User: The site on this target, a Knr4/Smi1-like domain-containing protein from Deinococcus, features a loop histidine near two tryptophans.

Target sequence: MSTEIDLAWKRIETWYEAQLLPIFRRQVRHAALADLLHPGATELQIAEAETLFGRPFPAEFRASLQRHDGAALWPGGEGLPPLEEAWTLTQSRRHALGLSPTEEQPSIDGVEQVWWHSAWWSFERDGGGNGTALDLQPAPGGQLGQVIGIDHETADRPLLATGVASYLNDVADLSEAGWYVASEGLAARDTLDETHPLSAGDLDTWRAKHGET

Starting minibinder, 63 residues: SEVIERVEEYIAENDDPEEIQAFLEEIFEELVAEGDREAISLAFMVADYMYRINQIIRRLRRQ

Structure prediction before any mutation:
């Protein structure tokens, strides 16, 4: 449905085929792109996830899932969980909703500054409690389907991208610019931790170095 | 942290993923009930361990 989503994925697929797959094949000779970027979810799988979550996904996210439902390698090194696994993490974090600070915090950049919100869907994780989420009930000034960062040490929730298409294009831009180094995972060139997930800090750092804000 | 070190030690010493899952769920519930900022921070980390163990259990049950 979203041409922008398909174009963003095509850029990422091209980069994976050119840069990651040959390296991966040095250890797994018969590896194919599908071993790195999983096949898309069916309409029924997406509808089931929406039913469990209790909210429909934005059109951009549905289009993305239909092209790839998860990835074995992704910026940050832990991959993108497929829908069933992402629901498990989302559900666990929803359980913690009653742990939100009692003090009211103002929203920032259209994002609620709380530990968790029932309208957030986890779709990326770093294995250490951090990750990214899709926001389906933004604060005033935000956009439905915006992508936010999850920090486990605080309730700071930065805006990473205004939508899934914008997020995927940022990943494609950084990949094509040579920002990521393929080793045991995908890591930013300027970090010491090759397994860090893509974060607002990484994107801001890249944009500052390349004149984009 | 002491909680994360205990979790990692338990995982290293236990070969049964369902026993590990039960342990992690217990720790998670204790952290949620404690509810202060550091407990919530640790709960986010424990949830990632729970995710990993869940994937192992699901794979074993499908076989």

Advisor: All structures and binding effects here are computed by a prediction model, not measured. Mutated residues are always the binder's, and the partners they touch are the target's.

User: Phe44, on the binder's third helix, packs against Arg93, Trp115, Trp116, Ile150 and His152. Does Phe44→Glu favour complex formation?

Advisor: Formation is predicted to be strongly disfavoured, with no reliable pose. A charged carboxylate probably cannot replace a ring among these largely nonpolar surfaces.

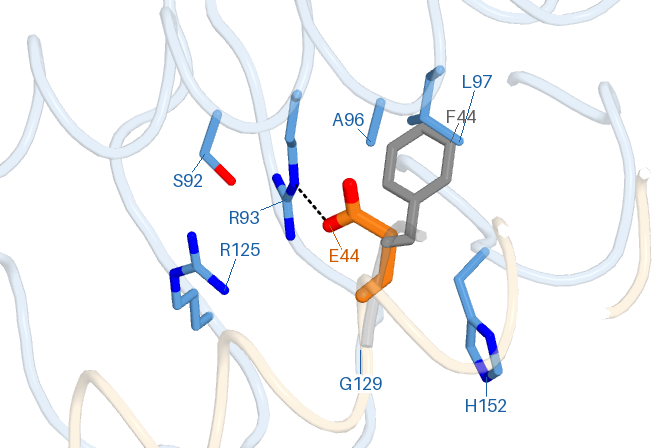
Binder Phe44→Glu near target Arg93, Leu97 and His152, with the old side chain gray, the new orange and the target blue. The close-ups each come from a single predicted structure, whose polar contacts are dashed; the text counts only contacts that most of the models share.

User: Further along that helix, Tyr51 contacts Pro81 and Arg125 and hydrogen-bonds to Glu85, while Arg58 contacts Glu84 and hydrogen-bonds to Thr88. Do Tyr51→Lys and Arg58→Phe make the binder stick better?

Advisor: No, predicted binding is far worse, and placement becomes uncertain. Lysine may sit badly near Arg125, and phenylalanine cannot make arginine's hydrogen bond, but either could be responsible.

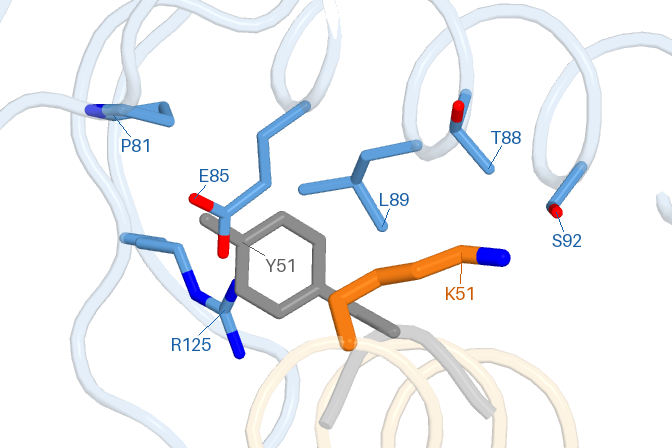
Binder Tyr51→Lys near target Pro81, Glu85 and Arg125.

User: Ser41 hydrogen-bonds to the side chain and backbone of His152. Predict the outcome of Ser41→Tyr.

Advisor: Complex formation is predicted to be heavily disfavoured, without a dependable pose. A bulky ring probably prevents the close approach serine allows.

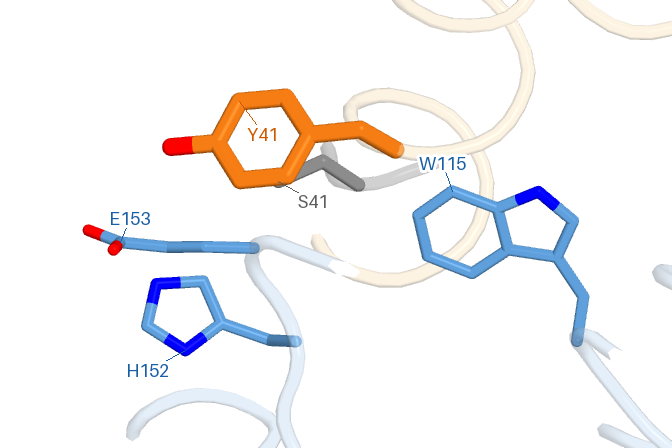
Binder Ser41→Tyr near target Trp115, His152 and Glu153.

User: Ala47 grazes Leu89 and Ser92, and Tyr51 lies against Pro81, Glu85 and Arg125. True or false: Ala47→Gly with Tyr51→Ala would outperform the starting design.

Advisor: True, in the prediction, making this the current lead. Gly47 still only grazes its partners, Ala51 packs on Thr88 and Leu89, and binder Asp48 switches its salt bridge from Arg125 to Arg93. Trimming may let the helix settle differently, though neither mutation can be credited alone.

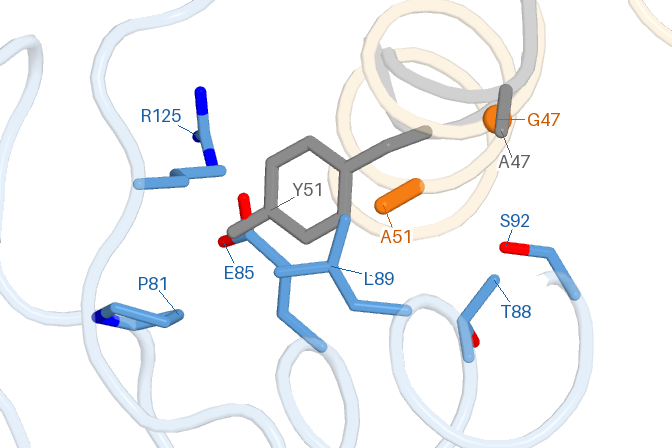
Binder Tyr51→Ala and Ala47→Gly near target Glu85, Thr88, Leu89 and Ser92.

User: Arg37, early in the third helix, rests on Trp115, and Ala51 on Thr88 and Leu89. Are Arg37→Phe and Ala51→Phe an improvement?

Advisor: No, predicted binding is roughly equal, so the lead stays. Phe37 touches Trp115 and Thr154, Phe51 recovers tyrosine's packing partners, and binder Asp48 returns to Arg125. Gains and losses may cancel.

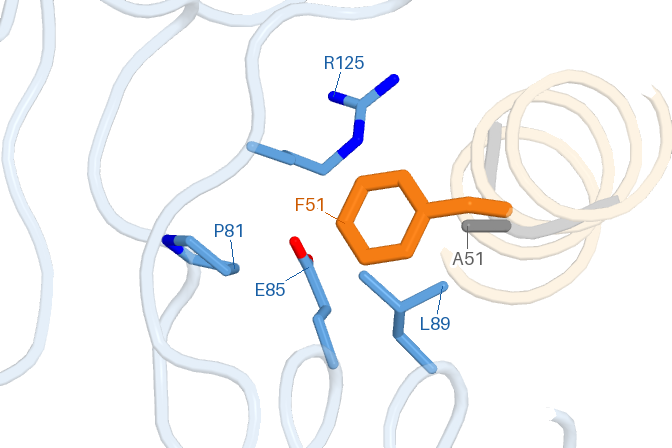
Binder Ala51→Phe near target Pro81, Glu85 and Arg125, with the old binder overlaid on the new pose.

User: Ile40 packs on Trp115, and Met45 on His152. Is Ile40→Tyr with Met45→Leu worth pursuing?

Advisor: No, it is predicted to bind worse. Tyr40 adds Leu97, while Leu45 leaves His152 for Gly128. Losing that histidine contact may hurt, or tyrosine may be too bulky.

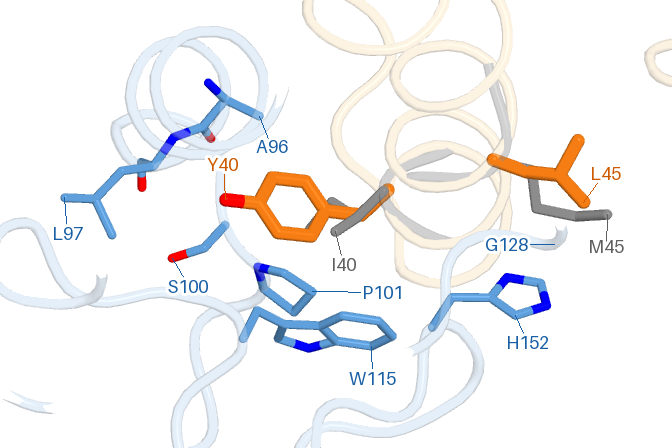
Binder Ile40→Tyr and Met45→Leu near target Leu97, Trp115, Gly128 and His152.

User: Phe28, on the second helix, lies against Ser92 and His95, and Ser41 bonds to His152. Do Phe28→Tyr and Ser41→Phe favour the complex?

Advisor: They strongly disfavour it in the model, which finds no convincing pose. A ring at 41 is the likely problem, given the earlier tyrosine there, but Tyr28 may contribute.

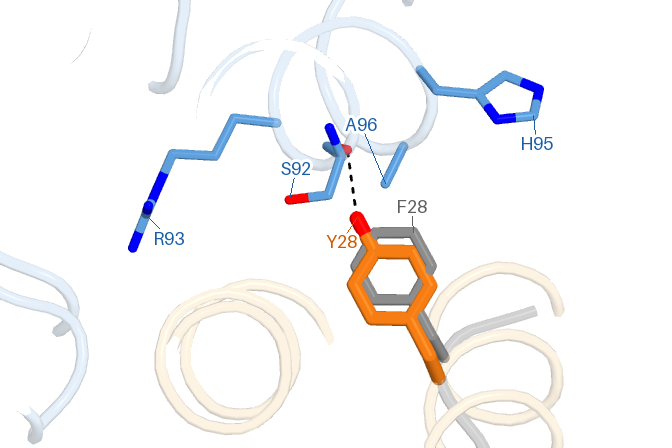
Binder Phe28→Tyr near target Ser92, His95 and Ala96.

User: Ile40 touches Trp115, and Arg58 now forms a salt bridge with Glu84. Do Ile40→Val and Arg58→Lys help the binder stick?

Advisor: No, predicted binding stays about where it was, and neither is kept. Val40 retains Trp115, while Lys58 only brushes Glu84. The contacts do not explain why losing that bridge costs so little.

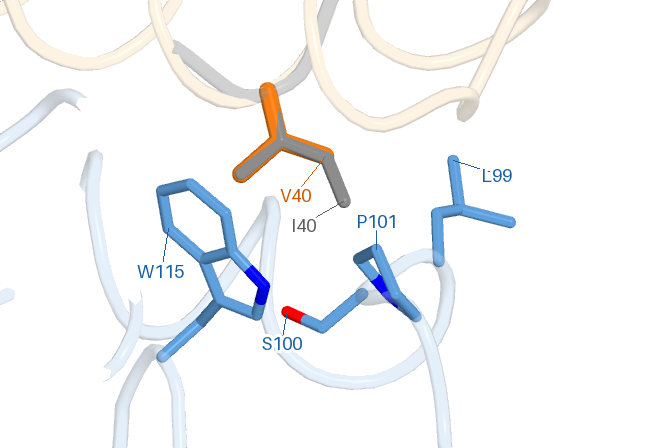
Binder Ile40→Val near target Leu99 and Trp115.

User: Ala43, next to Phe44, has no consistent target contact. What is predicted for Ala43→Ile?

Advisor: Complex formation is predicted to be favoured, and this becomes the current lead. Ile43 reaches Ala96 and Leu97, and binder Phe44 gains Gly129. The larger hydrophobic side chain probably fills space alanine left empty.

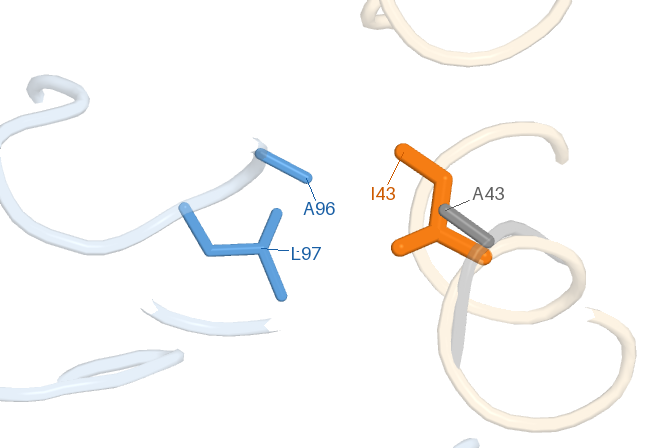
Binder Ala43→Ile near target Ala96 and Leu97.

User: Phe44's partners now include Leu97 and Gly129, and Arg62, near the binder's end, pairs with Glu84. True or false: Phe44→Gln with Arg62→Tyr would beat the current lead.

Advisor: False, it is predicted to underperform badly, with no trustworthy pose. Neutral glutamine probably also lacks the required nonpolar bulk, though removing Arg62's charge could matter too.

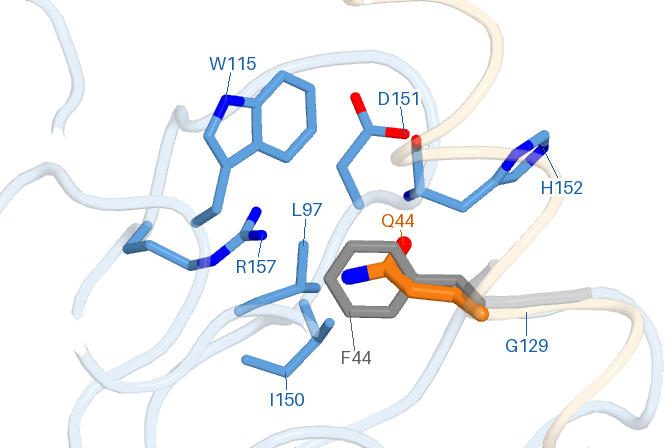
Binder Phe44→Gln near target Trp115, Ile150 and His152, with the variant overlaid on the earlier pose.

User: Phe28 contacts Ser92, His95 and Ala96, while Gly47 skims Leu89 and Ser92. Would Phe28→Tyr with Gly47→Met be an improvement?

Advisor: No, a predicted step backward. Tyr28 hydrogen-bonds to Ser92's backbone, and Met47 packs on Leu89, Ser92 and Arg93. However, binder Phe44 loses Trp116, Asp48 its Arg93 bridge, and Ala51 loses Thr88. Methionine may wedge the helix away, although its effect is not isolated.

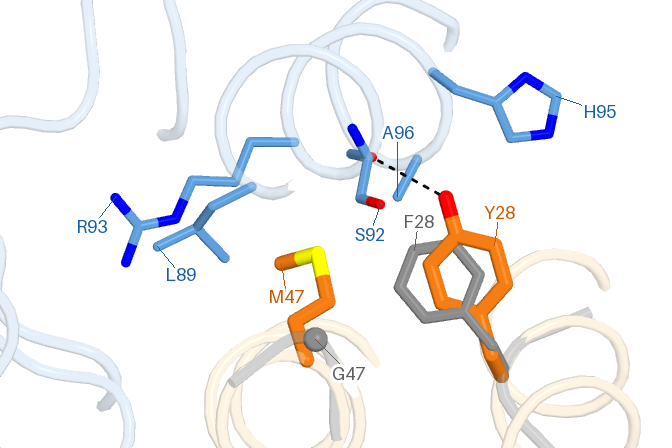
Binder Phe28→Tyr and Gly47→Met near target Leu89, Ser92, Arg93 and His95.

User: Phe44 sits among Arg93, Leu97, both tryptophans and His152. Is Phe44→Ser worth pursuing?

Advisor: No, it is expected to bind far worse and has no reliable placement. Small, polar serine probably leaves the pocket unfilled, consistent with the glutamate and glutamine results.

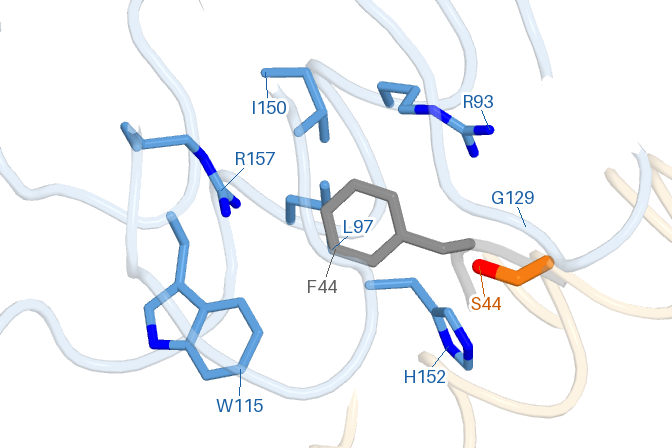
Binder Phe44→Ser near target Arg93, Trp115, Ile150 and His152.

User: Asn54, late in the third helix, makes glancing contact with Thr88. Does Asn54→Gln favour complex formation?

Advisor: It is predicted to, and this becomes the current lead. Gln54 still only grazes Thr88, but the pose shifts: binder Ile40 gains Leu99 and Arg52 gains Arg125, while Glu29 loses its hydrogen bond to His95. The local contacts do not explain the gain, though glutamine generally suits helices better than asparagine.

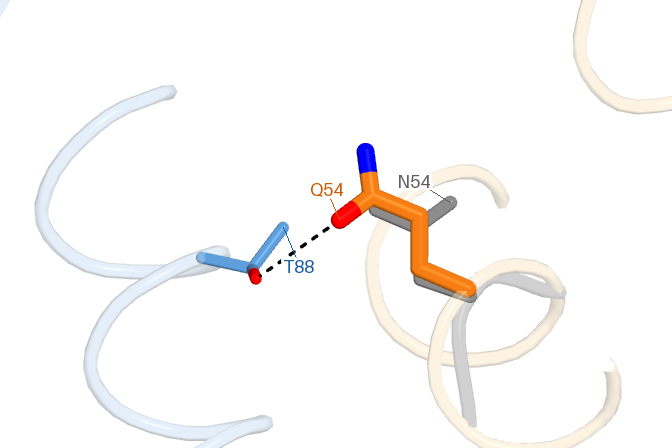
Binder Asn54→Gln near target Thr88, with the old binder overlaid on the new pose.

User: Met45 leans on His152. Does Met45→Gln make the binder stick better?

Advisor: No, predicted binding is about unchanged, so methionine stays. The pose shifts, but Gln45 keeps His152, suggesting that an unbranched side chain of similar reach suffices.

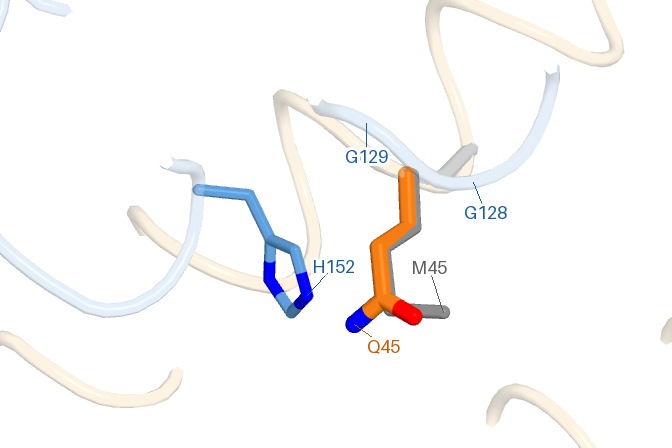
Binder Met45→Gln near target Gly128, Gly129 and His152.

User: In the current lead, Arg58 packs on Glu84 and hydrogen-bonds to Thr88. Predict the outcome of Arg58→Lys alone.

Advisor: Complex formation is predicted to be disfavoured. Lys58 makes a salt bridge with Glu84 but loses Thr88. That hydrogen bond may be what counts, since the earlier lead, which tolerated lysine alongside Val40, lacked it.

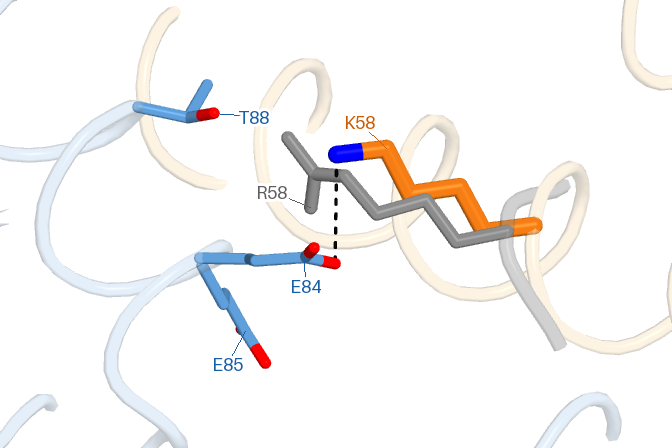
Binder Arg58→Lys near target Glu84, Glu85 and Thr88.

User: Val32, on the second helix, touches His95. True or false: Val32→Ile would outperform the current lead.

Advisor: False, the two are predicted to tie, so valine stays. Ile32 keeps His95, while the pose shifts and binder Arg52 loses its packing on Arg125. The extra carbon apparently finds no new partner.

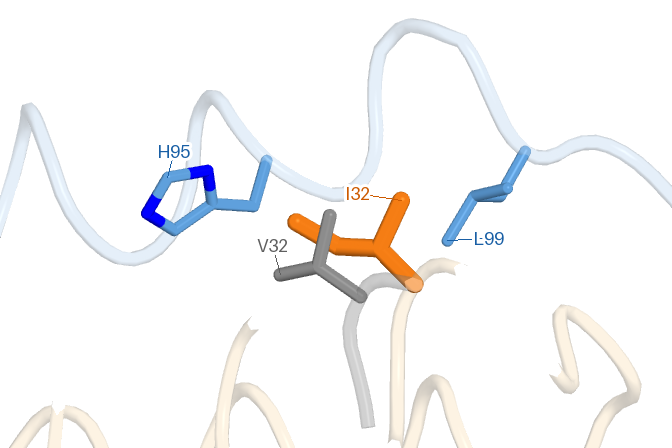
Binder Val32→Ile near target His95 and Leu99.

User: Arg37 packs on Trp115 and now hydrogen-bonds to Glu153's backbone, while Ala51 rests on Thr88 and Leu89. Are Arg37→Phe and Ala51→Arg an improvement?

Advisor: No, a large predicted step backward. The binder adopts a different pose, in which neither residue keeps steady target contact. Phe37 appeared in an earlier tie, so suspicion falls on Arg51, which, like lysine, may be repelled by target Arg125.

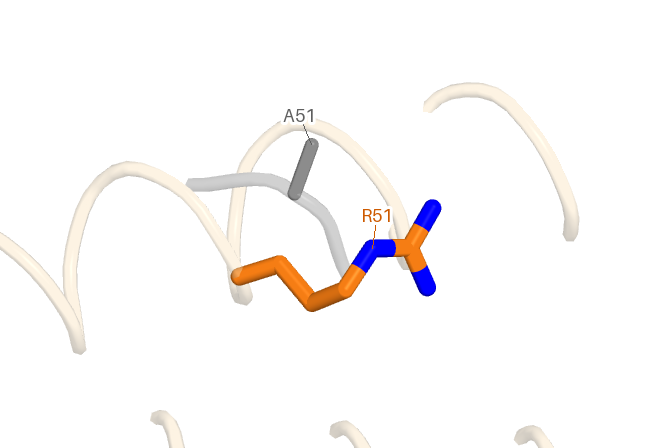
Binder Ala51→Arg without target residues, with the old binder overlaid on the new pose.

User: Which design is best overall, and what does this target want?

Advisor: The best carries Ala43→Ile, Ala47→Gly, Tyr51→Ala and Asn54→Gln. It is predicted to bind far better than the start, with a confidently modelled interface.

Final sequence: SEVIERVEEYIAENDDPEEIQAFLEEIFEELVAEGDREAISLIFMVGDYMARIQQIIRRLRRQ

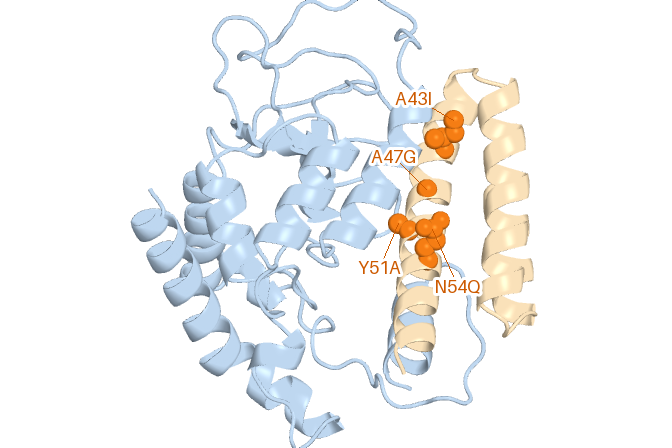
The whole final complex, with the target pale blue, the binder pale orange and the changed side chains as orange spheres.

The predictions favour an interface carried by the binder's third helix, with Phe44 filling the pocket by target Trp115, Trp116 and Ile150, and small Ser41 hydrogen-bonding to His152. They favour a larger hydrophobic residue at 43, the small Gly47 and Ala51 pair, glutamine at 54, and arginine at 58 reaching Thr88. Binder Asp48 and Arg52 supply salt bridges to target Arg93 and Glu78, and Phe28 covers His95, though their individual importance is untested. Positions 32 and 45 tolerate some side chains of similar size.

The predictions argue against polar residues at 44 and rings at 41. Less certainly, because these came with other mutations, they disfavour positive charge at 51 and bulk at 47.